# Substitutions in a minibinder against a DUF1888 domain-containing protein

The target was a DUF1888 domain-containing protein from Pseudoalteromonas.

Target sequence: MSESQTYNFTVNVTLNTENEAVFTYFQDGQQVSGGGTVNERNSLGIYTLDDATVDAGFQFTGAKFANLEGDCEQDFSFKVTNDGQAIEIADTDENSGTACMIFIVECNGTSYESADPQIKNED

Starting binder sequence: NFGDNPPVSEEEQRAQRRLFRFSENYPKGSRIYKRIMRARRDFSDAIHDPGKREAALRAMERLIRELEQ

Here is the predicted structure of the unmutated complex.
Amino acid sequence: MSESQTYNFTVNVTLNTENEAVFTYFQDGQQVSGGGTVNERNSLGIYTLDDATVDAGFQFTGAKFANLEGDCEQDFSFKVTNDGQAIEIADTDENSGTACMIFIVECNGTSYESADPQIKNED
Amino acid sequence: NFGDNPPVSEEEQRAQRRLFRFSENYPKGSRIYKRIMRARRDFSDAIHDPGKREAALRAMERLIRELEQ
């Protein structure tokens, strides 16, 4: 029986030597993509900045969604929570397709965008 | 299946970010926009196949170089 699901991730953000943001995602201490295939309605992804990232001054300010295939970007919405330390991504999974989720973080007045994760919605 | 995709490298993130930034310069549905999204979709589809993944990364980088000209 299909049920609504909540997925919890920890996010690390660092700046490389070219001052580009590098996002890495963790679940239960294991490095993961932060994305994948969704085949249930109304899932919720909770992405929380790890302590090192918060200590470095990063906070979430939002997210963008863009279709790579199909029309599922409209299934996604976001809510920034915990004073910018977390972001909640809701996915209705009403439309099939593949979308990218682009997290937006700010550090010292500069915004940085992720390039992943990518989510495939299957009916 | 959710959460079992292998991690995306810094090099791959850079290519994807660059292509997304270029896509913002073109109307949705244009031929260039569609080429960009197809290249990104091909990478996503290949995430579990190291050889196809490497080829998809190189294709994204080639498209980036084309767009920079």

All structures and binding outcomes described here were predicted computationally, and none was measured.

Trial 1. Following the substitutions Gln13 to Met and Met37 to Gln, predicted binding to the target was reduced. In the starting design, which served as the first template, Gln13 in helix 1 hydrogen-bonded to the backbone of target Phe23 and lay against target Asp116. Met37 in helix 2 only grazed target Asn67 and Leu68. The variant could not be placed reliably on the target. Methionine cannot make glutamine's hydrogen bond, but the effects of the two substitutions could not be separated, and neither was kept.

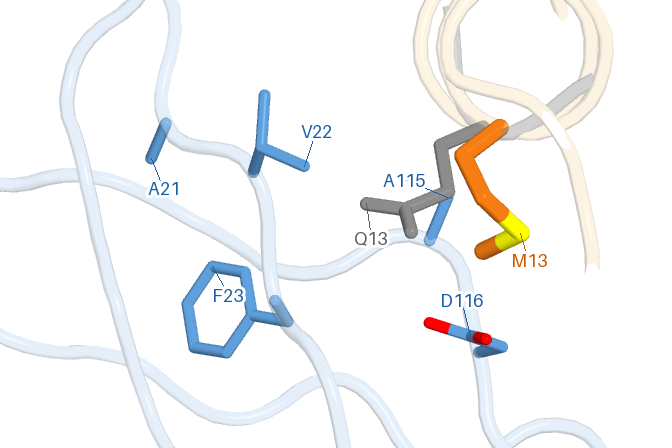
Gln13 to Met, overlaid on the earlier design's pose, with the old side chain in gray, the new one in orange and target residues, including Phe23 and Asp116, in blue. Dashes in these pictures mark polar contacts in a single prediction; the text goes by what most predictions agree on, which may be fewer bonds.

Trial 2. With the template as the baseline, Glu10 to Leu lowered predicted affinity. Glu10 in helix 1 hydrogen-bonded to target Asn16 and touched target Val22, although it lay near the like charge of target Glu20. The variant had no dependable binding mode. Losing the hydrogen bond may have cost more than relieving the repulsion gained, and Glu10 was retained.

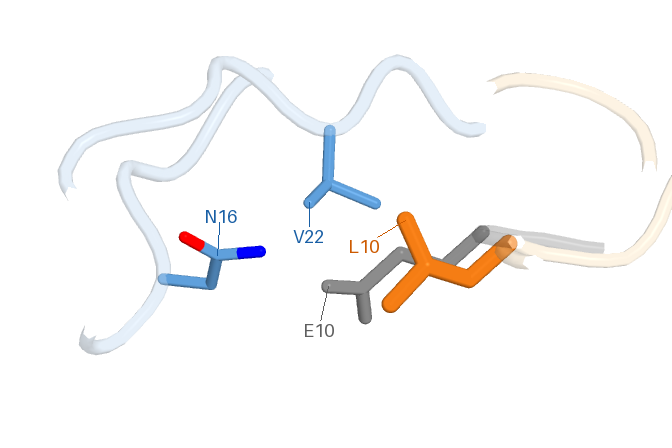
Glu10 to Leu, with target Asn16 and Val22.

Trial 3. For Lys28 to Tyr, the computed verdict was a loss of affinity. Lys28, in a binder loop, formed a salt bridge with target Glu73 that an uncharged tyrosine could not reproduce. This was a plausible cause, although the variant's position was too uncertain to assign new contacts. The template was unchanged.

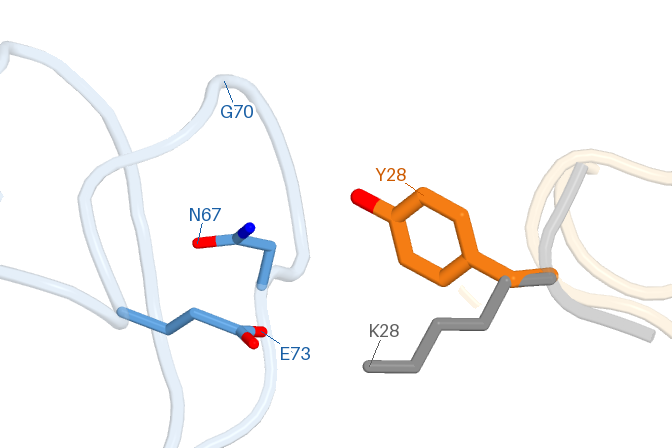
Lys28 to Tyr, with target Asn67, Gly70 and Glu73.

Trial 4. Gln16 to Arg was judged a setback for predicted binding. Gln16 in helix 1 hydrogen-bonded to target Gln118. Modelling gave no trustworthy complex for the arginine variant, so the fate of that bond and the cause of the decline remained unknown. The substitution was discarded.

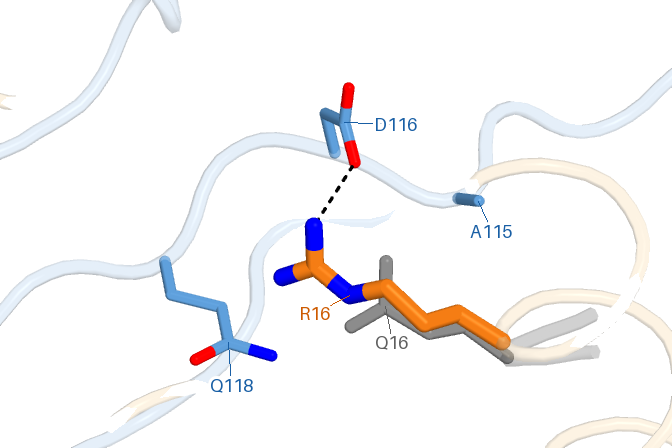
Gln16 to Arg, with target Ala115, Asp116 and Gln118.

Trial 5. The Phe2 to Ser substitution was roughly neutral with respect to predicted affinity. In the binder's N-terminal loop, Phe2 rested against target Tyr7, Phe9, Gly35, Gly36, Val38 and Ile119, whereas serine reached only Tyr7. That so much packing could be removed with little effect suggested that this terminal residue contributed less than its contacts implied. The template kept Phe2.

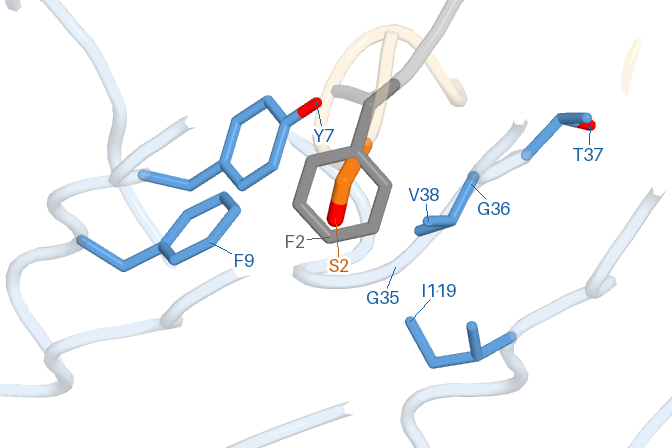
Phe2 to Ser, with target residues including Tyr7, Phe9, Val38 and Ile119.

Trial 6. The predicted change in binding for Arg41 to Lys was an increase. Arg41 in helix 2 lay against target Glu69 without forming a salt bridge. Lysine made that bridge and also contacted target Leu68 and Thr98, while binder Met37 settled against Leu68. Because the charge was conserved, the gain probably reflected a better fit of the shorter, slimmer side chain. This variant became the template.

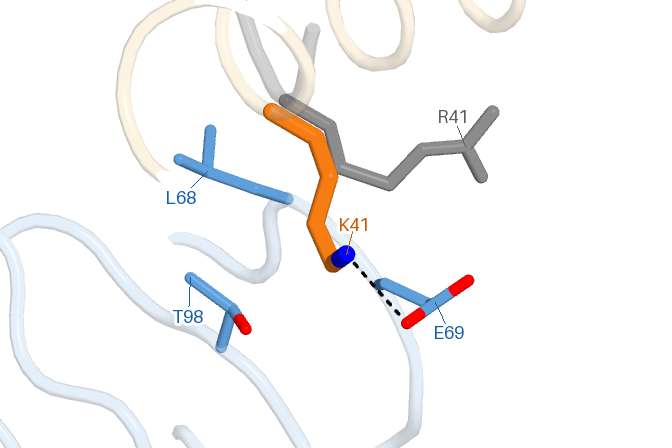
Arg41 to Lys, with target Leu68, Glu69 and Thr98.

Trial 7. Following Gln16 to Lys, modelled binding to the target was enhanced. Lysine preserved the hydrogen bond to target Gln118, packed against that residue and added a salt bridge with target Asp116. Elsewhere in helix 1, Gln13 gained contact with target Ala115, Arg17 paired with target Glu20, and Phe20 reached target Cys100. Since arginine had fared poorly here in trial 4, the benefit appeared to depend on lysine's shape as well as its charge. Lys16 was carried forward.

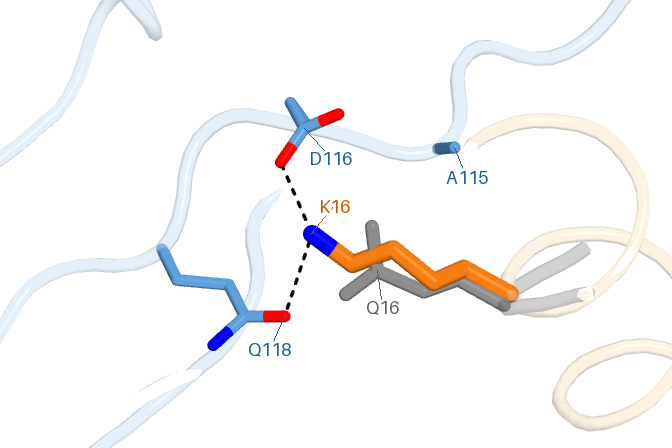
Gln16 to Lys, with target Ala115, Asp116 and Gln118.

Trial 8. Relative to the template, Lys16 to Arg lowered predicted affinity sharply. Arginine kept the same interactions with target Asp116 and Gln118, so the local contacts did not explain the result. Elsewhere, binder Arg14 and Arg17 lost salt bridges to target Glu18 and Glu20, respectively, and binder Val8 left target Asp116, although binder Arg17 and Phe20 gained some packing. The bulkier guanidinium group may have shifted helix 1, an interpretation consistent with trial 4. Lys16 was retained.

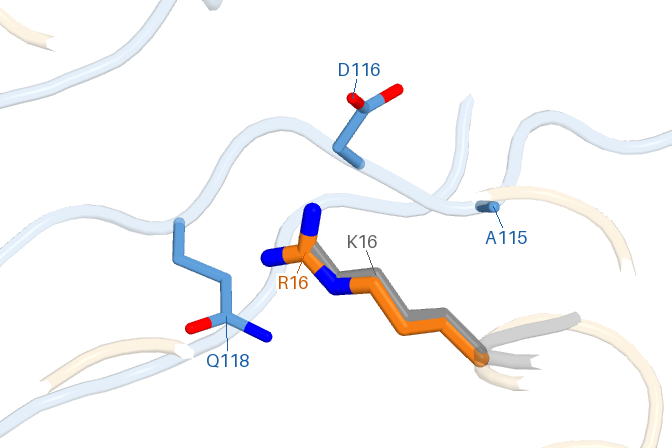
Lys16 to Arg, with target Ala115, Asp116 and Gln118.

Trial 9. For Ser44 to Phe, the computed verdict was a gain in affinity. Ser44 in helix 2 hydrogen-bonded to target Gln118. Phenylalanine gave up that bond and instead spread across target Thr98, Gln118 and Lys120, while binder Phe2 lost contact with target Gly36. Even polar residues offer nonpolar surface in their methyl and methylene groups, and covering it with a ring probably outweighed the lost bond. Phe44 entered the template.

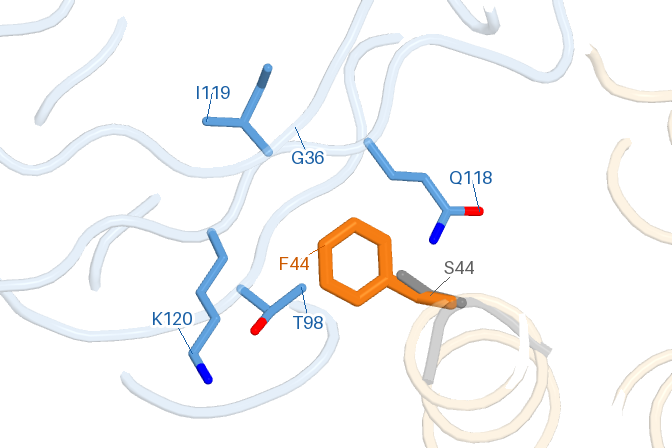
Ser44 to Phe, with target residues including Thr98, Gln118 and Lys120.

Trial 10. Gly51 to Ala was judged about neutral for predicted binding. Neither residue made a persistent target contact from this position in helix 3, although binder Lys41 lost its contact with target Thr98 in the variant. Alanine generally favors a helix more than glycine does, but no advantage was evident, and it was not adopted.

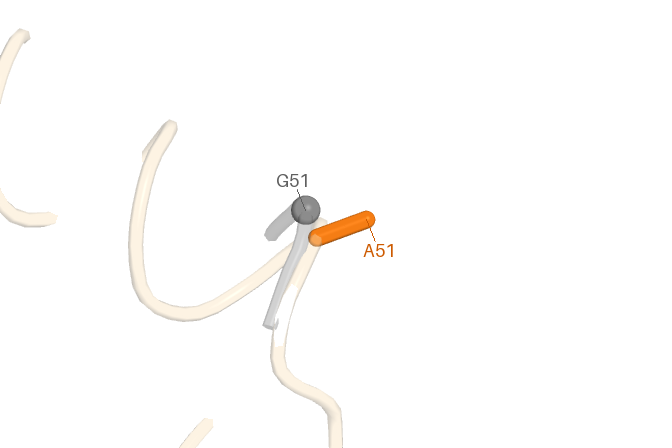
Gly51 to Ala, with no target residue close enough to be drawn.

Trial 11. The paired substitutions Asn5 to Lys and Arg40 to Tyr reduced predicted affinity. In the N-terminal loop, Lys5 kept the backbone hydrogen bond to target Ser33 and the contact with target Gly36, but no longer touched target Gly35. In helix 2, Tyr40 still lay against target Leu68 and Cys100 and touched target Gln118, but lacked arginine's hydrogen bonds to Gln118 and the target Ala115 backbone. Helix 1 gained some packing, whereas binder Arg17 lost its bridge to target Glu20 and binder Lys41 left target Thr98. The decline could not be assigned to either substitution, and both were dropped.

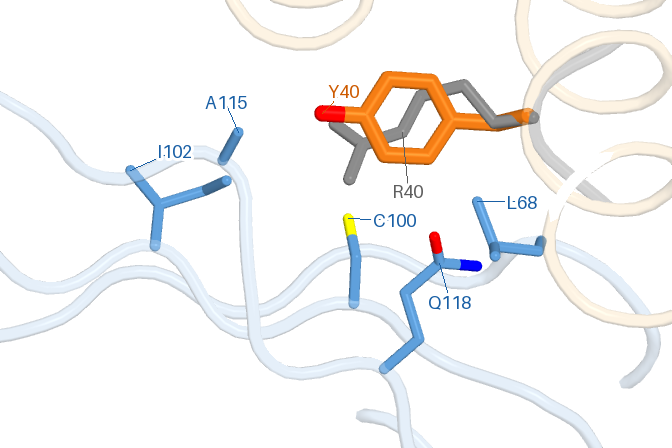
Arg40 to Tyr, with target residues including Leu68, Cys100, Ala115 and Gln118.

Trial 12. The predicted change in binding for Glu61 to Gln was negligible. Neither side chain engaged the target consistently from helix 3, which probably explained why removing the negative charge mattered so little. The template stayed as it was.

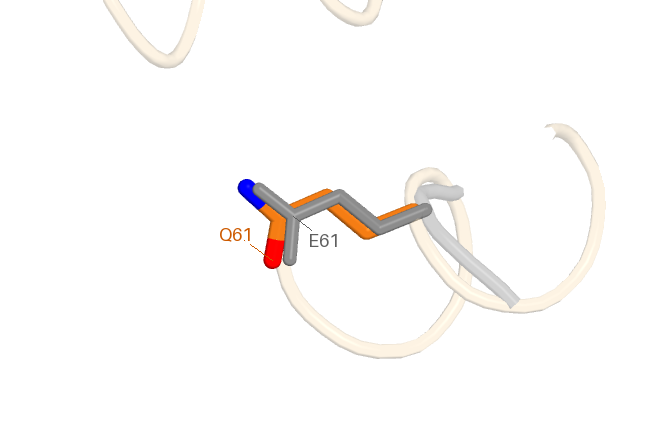
Glu61 to Gln, with no target residue near enough to be shown.

Trial 13. Following Asn5 to Leu, predicted binding was essentially unaltered. Leucine maintained the backbone hydrogen bond to target Ser33 and the packing against target Gly35 and Gly36. New contacts from binder Phe2 to target Gly36 and from binder Val8 to target Ser33 brought no clear benefit. A bond between backbones needs no particular side chain, and this one persisted with asparagine, lysine and leucine alike. Asn5 was retained.

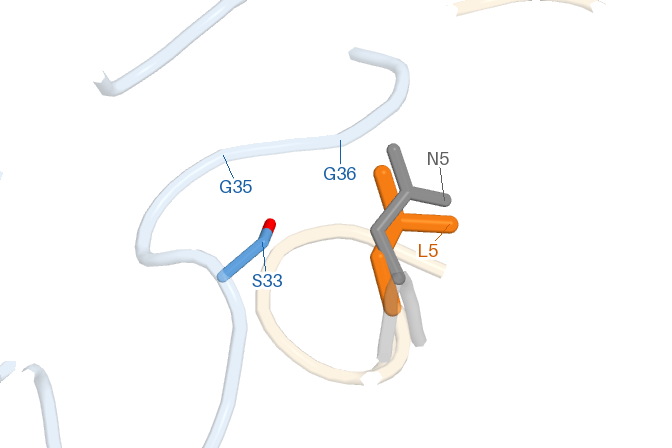
Asn5 to Leu, with target Ser33, Gly35 and Gly36.

Trial 14. With the template as the baseline, Arg17 to Leu together with Arg18 to Asn lowered predicted affinity. Both helix 1 arginines formed salt bridges with target Glu20, and Arg17 also hydrogen-bonded to the backbone of target Ala21. Leu17 merely rested against target Glu113, and Asn18 made no lasting contact. Binder Phe20, Arg40 and Lys41 lost interactions as well. Removing positive charge opposite an acidic residue was a likely cause, although each substitution's share was unresolved. Neither was kept.

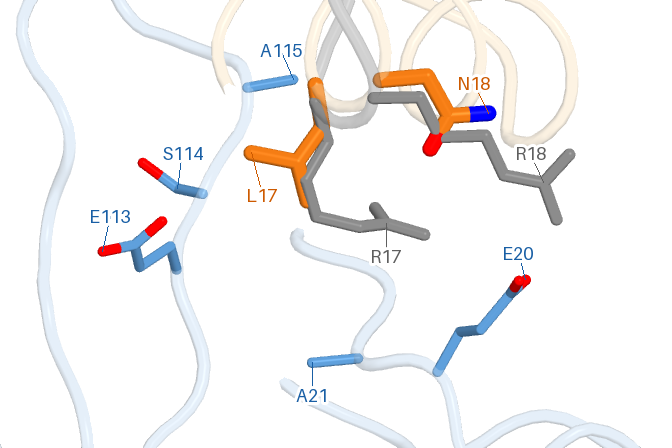
Arg17 to Leu and Arg18 to Asn, with target residues including Glu20, Ala21 and Glu113.

Trial 15. For Asp4 to Pro combined with Arg40 to Gln, the computed verdict was a gain in affinity. Asp4 had no stable target contact, whereas Pro4 lay against target Val32. Gln40 kept contact with target Leu68 but gave up arginine's hydrogen bonds and its packing against target Cys100. Binder Val8 gained contact with target Ser33, binder Gln13 exchanged target Ala115 for Val22, and binder Phe2 withdrew from target Phe9 and Ile119. Proline may have stiffened the N-terminal loop, or the smaller glutamine may have eased the fit of helix 2, but neither was tested alone. Both were carried forward.

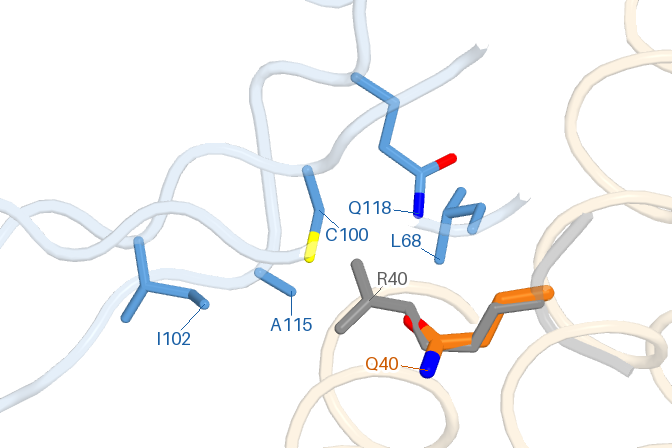
Arg40 to Gln, with target residues including Leu68, Cys100, Ala115 and Gln118.

Trial 16. Phe44 to Met was judged a major setback for predicted binding. The ring had covered target Thr98, Gln118 and Lys120, whereas methionine touched only Gln118. Binder Lys16 and Phe20 gained contacts, but binder Pro7 separated from target Val32, and binder Val8 from target Ser33 and Asp116. A flexible hydrophobic chain apparently could not replace a broad, rigid ring on this surface. Phe44 was retained.

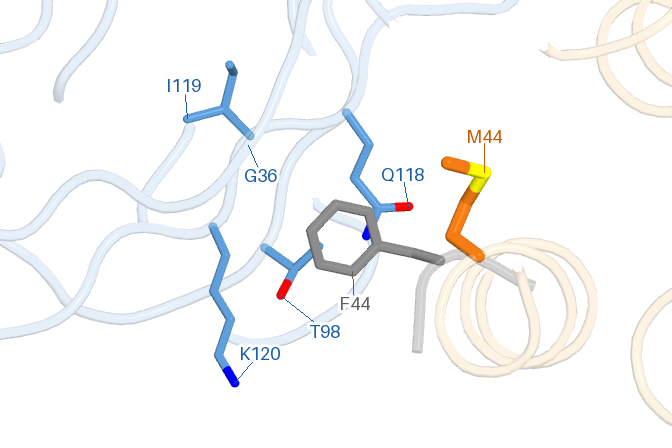
Phe44 to Met, with target residues including Thr98, Gln118 and Lys120.

Trial 17. The substitutions Pro7 to Leu and Phe44 to Tyr greatly reduced predicted affinity. In the N-terminal loop, Leu7 kept proline's contacts with target Gln31 and Val32. Tyr44 touched target Thr98 and Gln118 but no longer Lys120. Although binder Phe2 gained packing, binder Asn5 lost its backbone bond to target Ser33, and binder Val8 left target Ser33 and Asp116. A loosened loop, a poorly accommodated hydroxyl group or both could have been responsible. The pair was rejected.

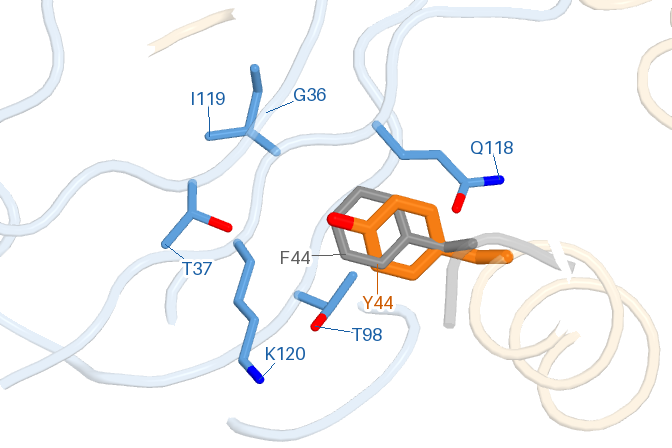
Phe44 to Tyr, with target residues including Thr98, Gln118 and Lys120.

Trial 18. The predicted change in binding for Lys41 to His was minimal. Histidine preserved the packing against target Leu68, Glu69 and Thr98 and replaced the salt bridge with hydrogen bonds to Glu69 and Thr98. Taken with trial 6, this suggested that close packing and a polar link to Glu69 mattered more than a full positive charge. The template kept Lys41.

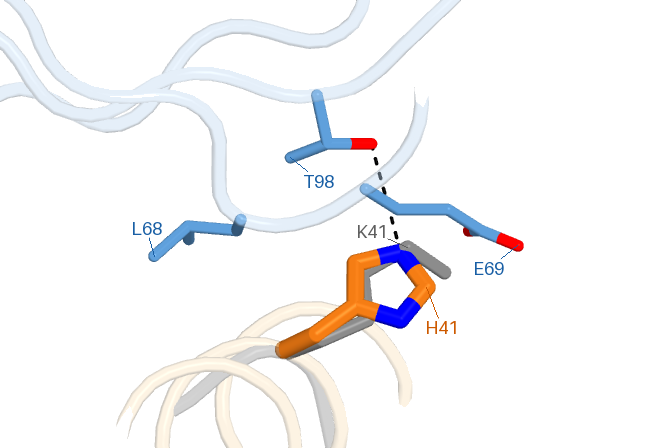
Lys41 to His, with target Leu68, Glu69 and Thr98.

Trial 19. Following Phe20 to Glu, predicted binding was reduced. Phe20 in helix 1 covered a largely nonpolar patch formed by target Lys64, Ala66, Cys100 and Ile102. The glutamate touched only Ile102 and brought its negative charge near target Glu113. Lost packing and charge repulsion probably both contributed, and a new hydrogen bond from binder Gln40 to target Gln118 did not compensate. Phe20 was retained.

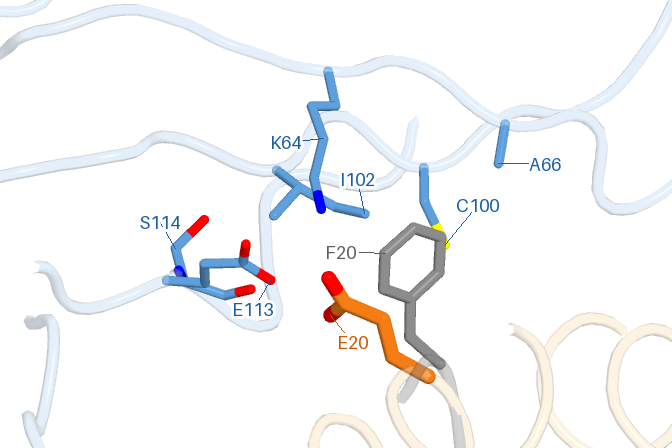
Phe20 to Glu, with target residues including Lys64, Ala66, Cys100, Ile102 and Glu113.

The best design was the template established in trial 15, which carried Asp4 to Pro, Gln16 to Lys, Arg40 to Gln, Arg41 to Lys and Ser44 to Phe. It was predicted to bind far better than the starting design, and its interface was modelled with confidence.

Final binder sequence: NFGPNPPVSEEEQRAKRRLFRFSENYPKGSRIYKRIMRAQKDFFDAIHDPGKREAALRAMERLIRELEQ

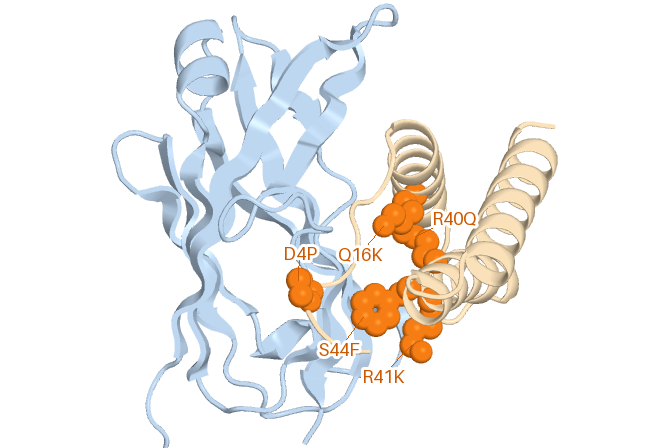
The final complex, with the target in pale blue, the binder in pale orange and the side chains that differ from the start as orange spheres.

Overall, the predictions favored two aromatic anchors on the binder: Phe20 on the target patch around Cys100 and Ile102, and Phe44 across target Thr98, Gln118 and Lys120. Around them, they favored basic side chains facing the target's acidic ones, with Lys16 at Asp116, the helix 1 arginines at Glu20, Lys28 at Glu73 and Lys41 at Glu69. Lysine was preferred to arginine at binder positions 16 and 41, and histidine served about as well at 41. The favored design also kept hydrogen bonds from Glu10 to target Asn16 and from Gln13 to the target Phe23 backbone, and laid a proline-rich loop along target Gln31 to Ser33. Binder Pro4 and Gln40 were supported only as a pair.

The predictions weighed most heavily against arginine at binder position 16, methionine at 44, and Leu7 combined with Tyr44. They also disfavored glutamate at 20, leucine at 10, tyrosine at 28, the joint removal of Arg17 and Arg18, and the pairs Met13 with Gln37 and Lys5 with Tyr40. They were largely indifferent to serine at 2, leucine at 5 and the substitutions tried in helix 3.